A tryptophan in a loop near the target's C-terminus is the landmark of this site, which also takes in nearby prolines, a short strand with the loop after it, and the N-terminal segment. The target is a bacterial cupin type-2 domain-containing protein, and the binder is a nanobody. All structures and binding outcomes here are computed predictions, with no assay behind them.

Target sequence: MVIDWSKLPAVPGMRPGSVRRGICADQISAVQIEVAADAEFDGKTHWHEHEQILVVVSGFCKIVIDGQTMTARQGDLVFFPSKSRHAVIGTGPEGCVYYELFAPARPDQLPGWVGSSPLRFD

Starting nanobody: ELQLVESGGGLVQAGGSLTVSCAASGSTGRIVYMGWSRQAPGKERELVAEIMRPGRTNYADTVKGRFTISRDNAKNTLYLQMNSLKPEDTAMYYCAALTLDFEEPKNYFYWGQGTQVTVSG

Predicted complex (target, then binder):
Amino acid sequence: MVIDWSKLPAVPGMRPGSVRRGICADQISAVQIEVAADAEFDGKTHWHEHEQILVVVSGFCKIVIDGQTMTARQGDLVFFPSKSRHAVIGTGPEGCVYYELFAPARPDQLPGWVGSSPLRFD
Amino acid sequence: ELQLVESGGGLVQAGGSLTVSCAASGSTGRIVYMGWSRQAPGKERELVAEIMRPGRTNYADTVKGRFTISRDNAKNTLYLQMNSLKPEDTAMYYCAALTLDFEEPKNYFYWGQGTQVTVSG
């Protein structure tokens, strides 16, 4: 099946100025994140057991992984190892759009989830 | 729409055992996630146990080793076996399910109304 993101419900993303849409199967999940140019970033890292891939669809984003800051641009793929301490910490003047893939799946990112997030903070 | 009905709650003495169940009926789209969450008075709802297709399970640290989640696909029923119950396990227990529709790819979350478990010391 082909996913049409525009038909999936939008919810607020992790940061002010971001929007998330998601799809979840039993082993993998994916989200589309749209980040406005004026989105707010607190630089606070988190970690989780899930392995994660971020794919930049448009614009660029600044990312920190285990204390290392990098810029990911359109077409770049970023791998987050399990338990890595990471965050998206900035974007460009036009914002960005990226996908995130998680294994195992993250149903907590979908509308209708009630309860705690699997995100851990130091 | 999928409907979730919990049952099996009740009063049990500390150290005792109880099984709660959740029957799923109605629309039977592919269920990709089921889980149990609980909410004690004055606390936030917390995940207790979850099971995903193909049978991968996960437990909150506070119940690991005491609780067992299982699913009977033939009856479309989710179970939570609770052993060595403590007063701290007193809560409303909620069943959740996530479906995935393959005709128009989209997830739907469903929650039951809950079943009360009360553990007296």
């Amino acid at each position: 099946m082909v996913i049409d993101w525009s038909k999936l419900p939008a919810v607020p993303g992790m940061r002010p100025g971001s929007v998330r849409r998601g799809i979840c199967a039993d082993q993998i999940s994916a989200v589309q994140i749209e980040v406005a140019a004026d989105a707010e970033f607190d630089g606070k890292t988190h970690w989780h057991e899930h392995e994660q891939i971020l794919v930049v669809v448009s614009g660029f984003c600044k990312i920190v992984i285990d204390g290392q800051t990098m810029t990911a641009r359109q077409g770049d793929l970023v791998f987050f190892p399990s338990k890595s301490r990471h965050a998206v910490i900035g974007t460009g003047p036009e914002g960005c759009v990226y996908y995130e893939l998680f294994a195992p799946a993250r149903p907590d990112q979908l509308p209708g989830w009630v309860g705690s997030s699997p995100l851990r903070f130091d | 729409e999928l409907q979730l009905v919990e049952s099996g709650g009740g009063l049990v003495q500390a150290g005792g055992s109880l099984t709660v169940s959740c029957a799923a009926s109605g629309s039977t789209g592919r269920i990709v996630y089921m889980g149990w969450s609980r909410q004690a008075p004055g606390k936030e709802r917390e995940l207790v146990a979850e099971i995903m297709r193909p049978g991968r399970t996960n437990y909150a640290d506070t119940v690991k080793g005491r609780f067992t989640i299982s699913r009977d696909n033939a009856k479309n029923t989710l179970y939570l076996q609770m052993n060595s119950l403590k007063p701290e396990d007193t809560a409303m227990y909620y069943c959740a399910a996530l479906t995935l529709d393959f005709e128009e790819p989209k997830n739907y979350f469903y929650w039951g109304q809950g079943t009360q478990v009360t553990v007296s010391g």

Numbering runs sequentially along each chain and follows no antibody scheme. At the start, CDR3 reaches from the target's Met1 across Ile23 and Cys24 to Leu110 and that tryptophan, Trp113, while CDR1 and CDR2 meet the target around Asp26, Pro104 and Pro107. Every substitution is in the nanobody, and each variant is built on the best design so far, which changes only when a variant comes out ahead.

The first variant combines Y33D, R56Y and L98P. Tyr33 rests on the target's Pro107 and Trp113, Arg56 on its Pro104, and Leu98 on its Cys24, Pro107 and Leu110. Predicted affinity decreases sharply, and the model cannot place the nanobody reliably. A carboxylate beside nonpolar rings and a proline constraining CDR3 are both plausible causes, but their effects cannot be separated.

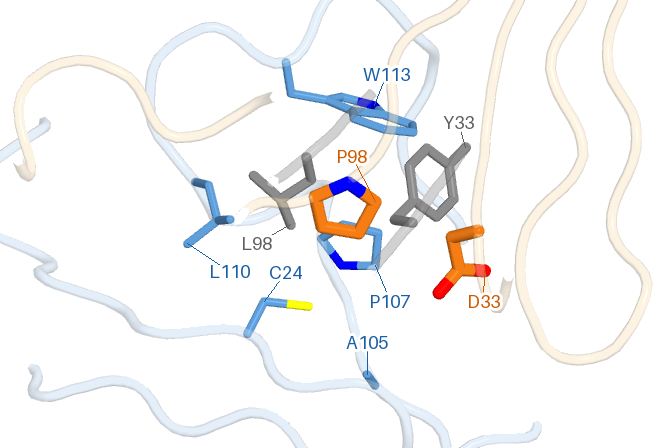
L98P and Y33D near target Cys24, Pro107, Leu110 and Trp113, with old side chains gray, new ones orange and target residues blue. Dashes in these pictures mark polar contacts in a single prediction; the text counts only contacts that most of the models share.

R56K, L98F and N107R come next. Alongside Arg56 and Leu98, this replaces the binder's Asn107, which lies against target Cys24 and Leu110 and hydrogen-bonds to the Cys24 backbone. By the model, this variant is far less likely to bind. No dependable complex emerges, perhaps because two larger side chains crowd the same patch.

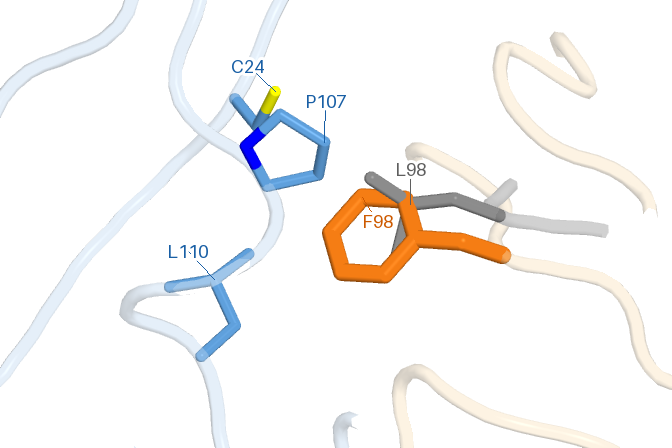
L98F beside target Cys24, Pro107 and Leu110.

M52K, R56F and N107Y alter Met52, which only grazes target Ala25, Asp26 and Ala105, along with the arginine on target Pro104 and the asparagine on target Cys24. The combination comes out far behind in the prediction, with no clear docking geometry. Losing the asparagine's hydrogen bond may contribute, though either CDR2 substitution could share the blame.

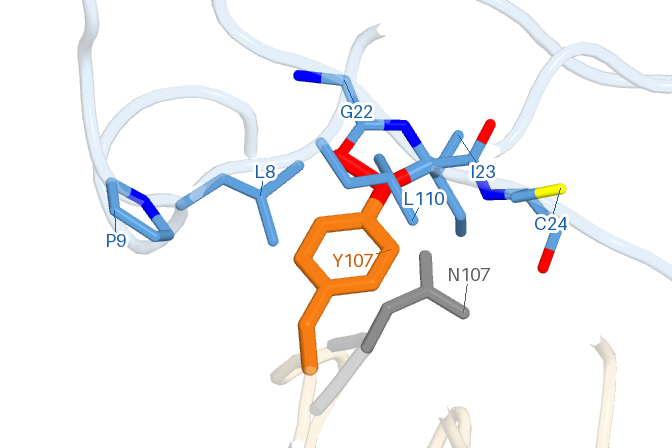
N107Y among target Leu8, Pro9, Ile23, Cys24 and Leu110.

N107V changes that asparagine alone, removing the amide that bonds to the target's Cys24 backbone. Computed binding goes down. The nanobody sits differently, with Val107 against target Leu110, Gly112 and Trp113 and a main-chain hydrogen bond to target Pro111. Valine's side chain cannot hydrogen-bond, so the shift suggests that the amide helps hold CDR3 in register on the strand.

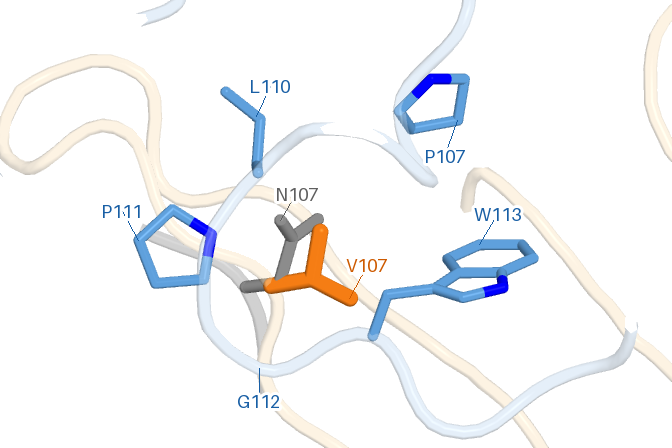
N107V near target Leu110, Pro111, Gly112 and Trp113, with the old binder laid onto the new pose.

L100D puts an acid in place of the CDR3 leucine that nestles among target Met1, Ile23 and Ala25. It is expected to reduce affinity greatly, and no trustworthy pose remains. Aspartate branches much as leucine does, so the likely problem is the cost of stripping water from a charge in a nonpolar niche.

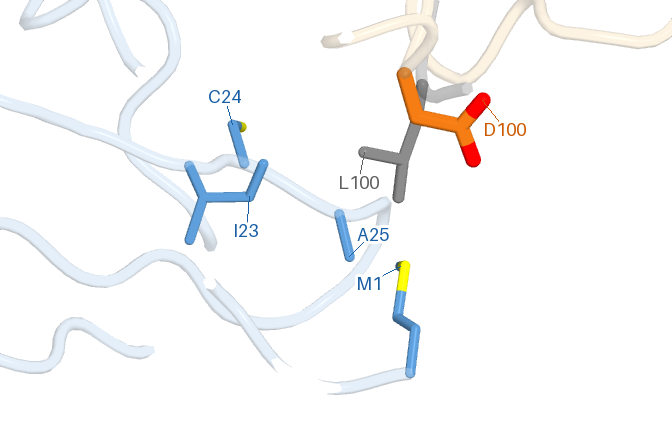
L100D near target Met1, Ile23, Cys24 and Ala25, with the variant laid onto the earlier design's pose.

M52I replaces the CDR2 methionine that skims target Ala25, Asp26 and Ala105. Predicted affinity is about unchanged, so methionine stays. Ile52 has no steady partner. The binder's Leu47 and Glu50 pick up target Ser116, and Arg53 moves from target Asp26 to Pro104, while Arg56 and Leu98 lose target Pro104 and Cys24, respectively. These gains and losses may simply cancel.

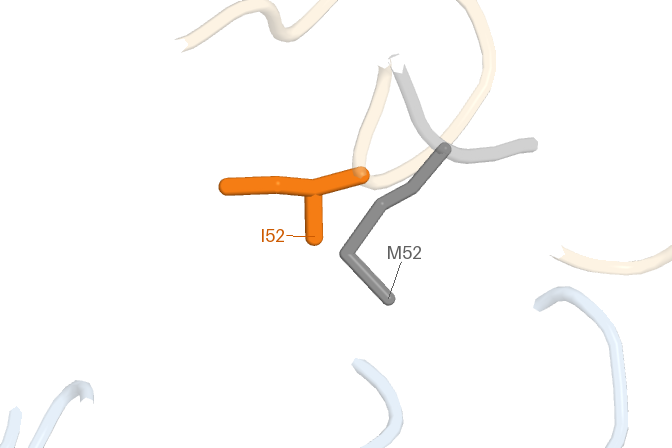
M52I with the old binder laid onto the new pose and no target residue close enough to draw.

V32W enlarges a CDR1 residue that sits against target Ala25 and Asp26. Computed binding goes down steeply, leaving the nanobody's position uncertain. An indole probably needs more room than this close approach to the target loop allows.

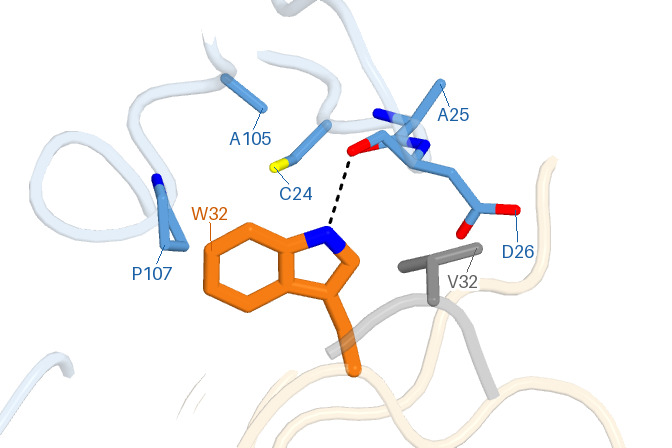
V32W near target Cys24, Ala25, Asp26, Ala105 and Pro107.

With L98E, a glutamate replaces the leucine lying on target Cys24, Pro107 and Leu110. This variant falls far behind in the prediction and finds no convincing placement. Those target side chains offer a carboxylate little compensation for being buried, which probably explains the loss.

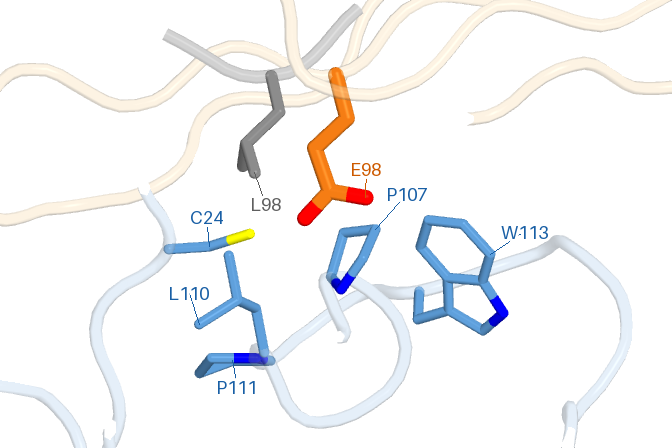
L98E among target Cys24, Pro107, Leu110 and Trp113.

K106R exchanges one basic residue for another where CDR3 leans on target Leu8 and Pro9. Predicted affinity increases, and this becomes the best design so far. Arg106 touches the same residues, while the binder's Met52 now settles on target Ala105. A subtle change of seating is possible, but the local contacts do not explain the gain.

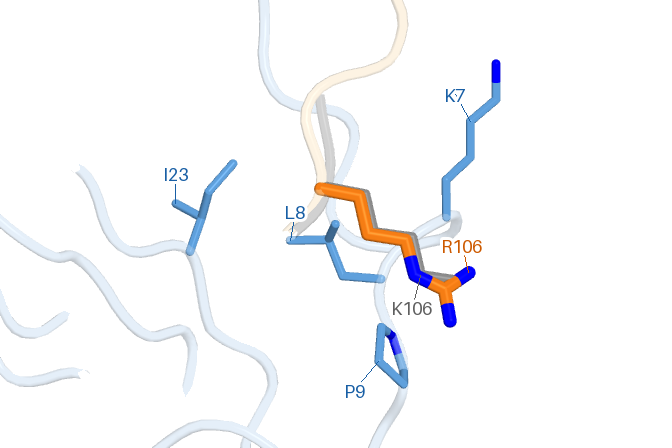
K106R beside target Lys7, Leu8, Pro9 and Ile23.

On that background come L98I, L100I and F109Y. Here Leu98 touches target Pro107 and Leu110, Leu100 touches target Ile23 and Ala25, and Phe109 lies along target Pro111, Gly112 and Trp113. Together they are expected to reduce affinity. Ile98 trades target Pro107 for Trp113, Ile100 keeps only target Ile23, and Tyr109 hydrogen-bonds to the target's Pro111 backbone. Branching closer to the backbone may spoil the leucines' fit, although no single substitution can be blamed.

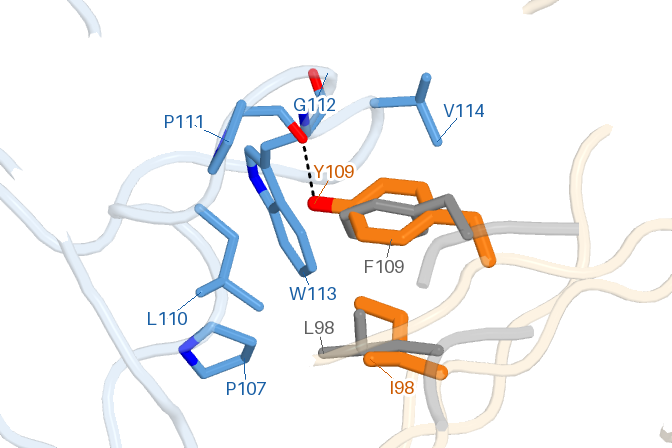
F109Y and L98I near target Pro107, Leu110, Pro111, Gly112 and Trp113.

A96F adds a ring at the base of CDR3, where alanine makes no lasting contact with the target. The model rates this variant less likely to bind. Phe96 does reach target Trp113, and Phe109 gains target Pro107 and Leu110, but Met52 loses that proline. The extra bulk may disturb the binder's own packing more than the new contact repays.

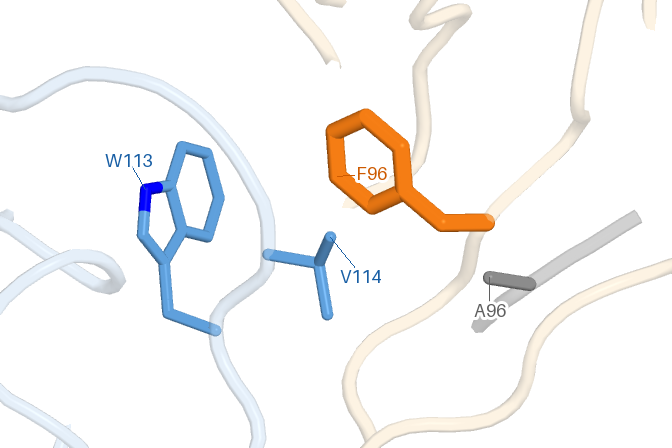
A96F beside target Trp113 and Val114.

Another variant carries E50L, R53Y and R106W. Glu50 brushes target Trp113, Arg53 forms a salt bridge with target Asp26, and Arg106 rests on target Leu8 and Pro9. Computed binding stays about level, and none is kept. Leu50 remains marginal, Tyr53 meets target Asp26 and Gln27, and Trp106 spreads over the target's N-terminal segment and Ile23. That broader coverage may be offset by the lost salt bridge and by the binder's Pro105 leaving target Met1 and Ile3.

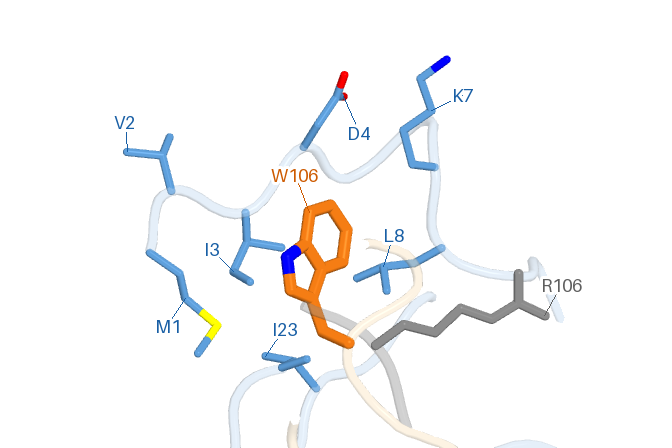
R106W among target Met1, Ile3, Asp4, Lys7, Leu8 and Ile23.

R106L removes the charge from the side chain lying on target Leu8 and Pro9. The prediction is roughly a tie, so arginine remains. Leu106 retains only target Leu8, while Phe109 gains target Pro107 and Leu110 and the binder's Trp111 hydrogen-bonds to the target's Gly112 backbone. A positive charge at position 106 therefore seems dispensable.

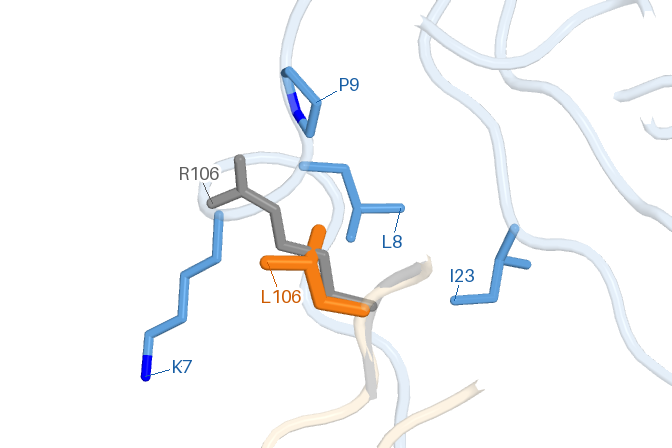
R106L beside target Lys7, Leu8, Pro9 and Ile23.

V32K, R53K and F109P involve all three CDRs: Val32 on target Ala25 and Asp26, Arg53 paired with that aspartate, and Phe109 along target Pro111 to Trp113. Predicted affinity decreases greatly, with no well-defined complex. Proline removes an aromatic face and restricts the backbone, and lysine may be too long for position 32; either could be responsible.

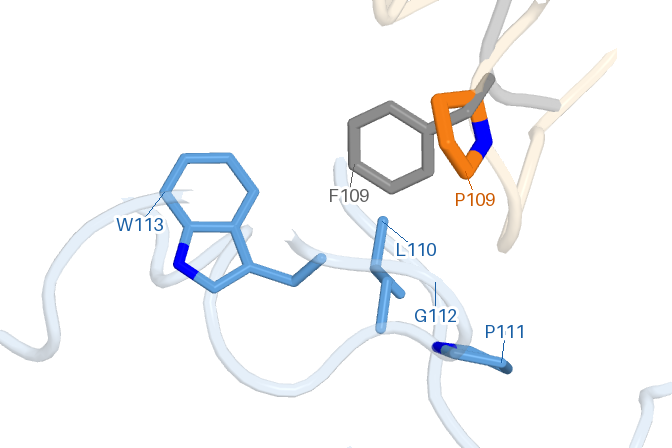
F109P near target Leu110, Pro111, Gly112 and Trp113.

Y33V shrinks the CDR1 tyrosine, which in the best design so far leans on target Trp113. It comes out ahead in the prediction and is carried forward with K106R. Val33 touches both Pro107 and Trp113 of the target. The binder's Glu50 gains a hydrogen bond to that tryptophan and Leu47 reaches target Val114, while Arg106 releases target Leu8 and Pro9. The smaller side chain may let the nanobody settle toward the tryptophan loop.

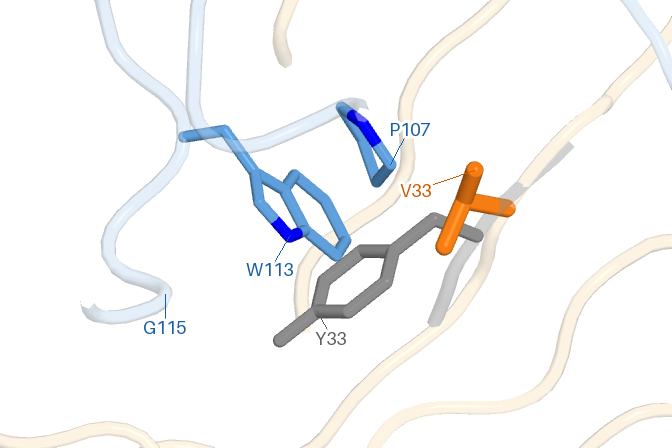
Y33V beside target Pro107, Trp113 and Gly115.

V33Y, P54S and P105A put the tyrosine back and replace two binder prolines. Val33 contacts target Pro107 and Trp113, Pro54 contacts target Asp26 and Gln27, and Pro105 contacts target Met1 and Ile3. Computed binding goes up, and all three are kept. Tyr33 retains valine's partners and now hydrogen-bonds to target Trp113, Ser54 makes only glancing contact, and the binder's Ala105 stays on target Met1. Framework Arg45 and Trp111 replace Leu47 on target Val114. Since valine was preferred with both prolines present, more pliant loops may accommodate tyrosine better, but no substitution is isolated here.

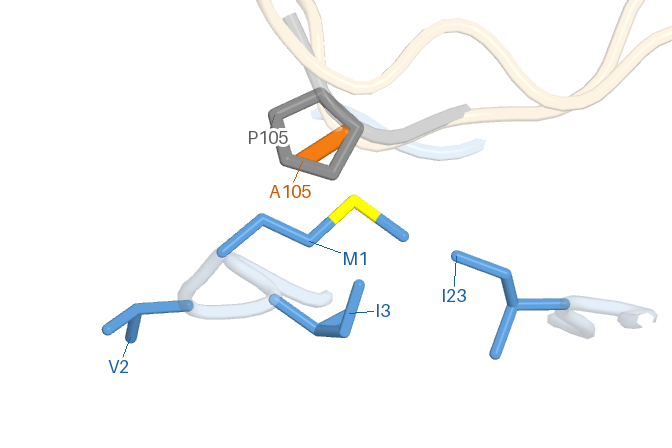
P105A near target Met1, Val2, Ile3 and Ile23.

L100V shortens the leucine spanning target Met1, Ile23 and Ala25. This is expected to reduce affinity. Val100 reaches only target Met1, and Tyr33 loses its hydrogen bond to target Trp113, although Leu98 and Phe109 gain contact with target Pro107. Nonpolar character alone seems insufficient at position 100, where leucine's reach apparently matters too.

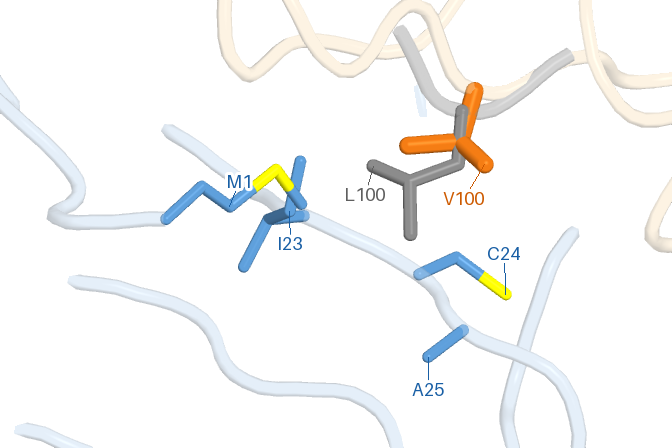
L100V among target Met1, Ile23, Cys24 and Ala25.

F109I swaps in an aliphatic side chain for the ring lying on target Leu110, Gly112 and Trp113. By the model, the variant is much less likely to bind. Ile109 keeps target Gly112 and Trp113 but loses Leu110, and the binder's Met52 comes off target Pro107. The contact changes are modest for so large a drop, which suggests that a flat ring fits this loop in a way a branched chain cannot.

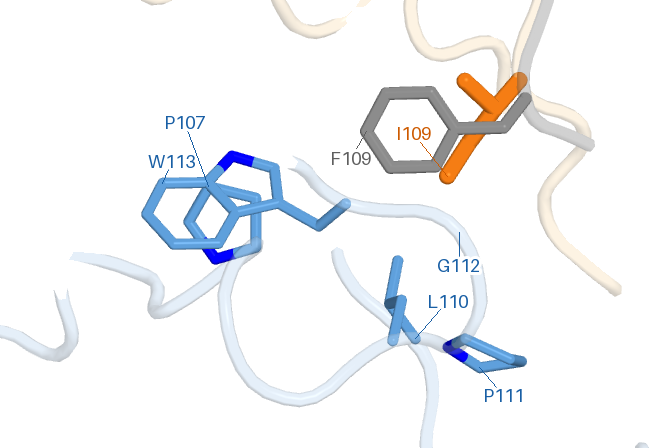
F109I near target Pro107, Leu110, Gly112 and Trp113.

The best design overall carries K106R, P54S and P105A, with tyrosine back at position 33. It comes out far ahead of the start in the prediction, and its interface is modelled with confidence.

Final nanobody: ELQLVESGGGLVQAGGSLTVSCAASGSTGRIVYMGWSRQAPGKERELVAEIMRSGRTNYADTVKGRFTISRDNAKNTLYLQMNSLKPEDTAMYYCAALTLDFEEARNYFYWGQGTQVTVSG

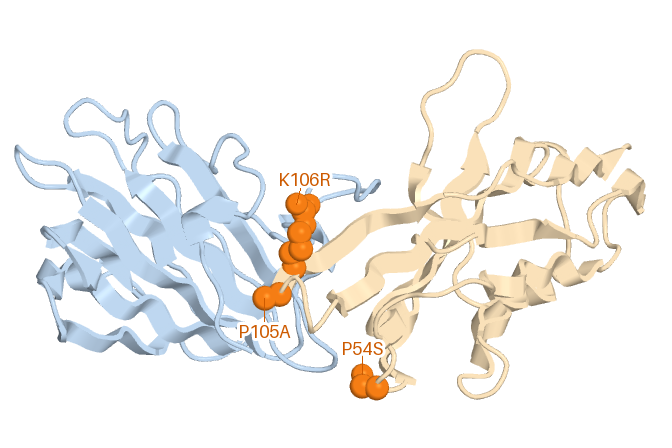
The whole final complex, with the target pale blue, the binder pale orange and the side chains that differ from the start as orange spheres.

The predictions favor a binder whose CDR3 fits closely onto this target's nonpolar surface. That means leucine at 98 beside target Cys24, leucine at 100 across target Met1, Ile23 and Ala25, asparagine at 107 to bond with the target's Cys24 backbone, and phenylalanine at 109 against target Leu110, Gly112 and Trp113. Around this core, they favor a compact residue at 32, and valine or tyrosine at 33, depending on the neighboring loops, to meet target Pro107 and Trp113. In the final model, the binder's Glu50 also bonds to that tryptophan, and its Arg30 and Arg53 face target Asp26.

The rim allows more freedom. Arginine is preferred to lysine at binder position 106, with leucine doing about as well as arginine, while serine at 54 and alanine at 105 are favored as a set with Tyr33. The predictions argue against acids at 98 or 100, large rings at 32 or 96, a shorter side chain at 100, and loss of the amide at 107 or the ring at 109. An added contact does not by itself raise predicted affinity, so preserving the fit of the core comes first.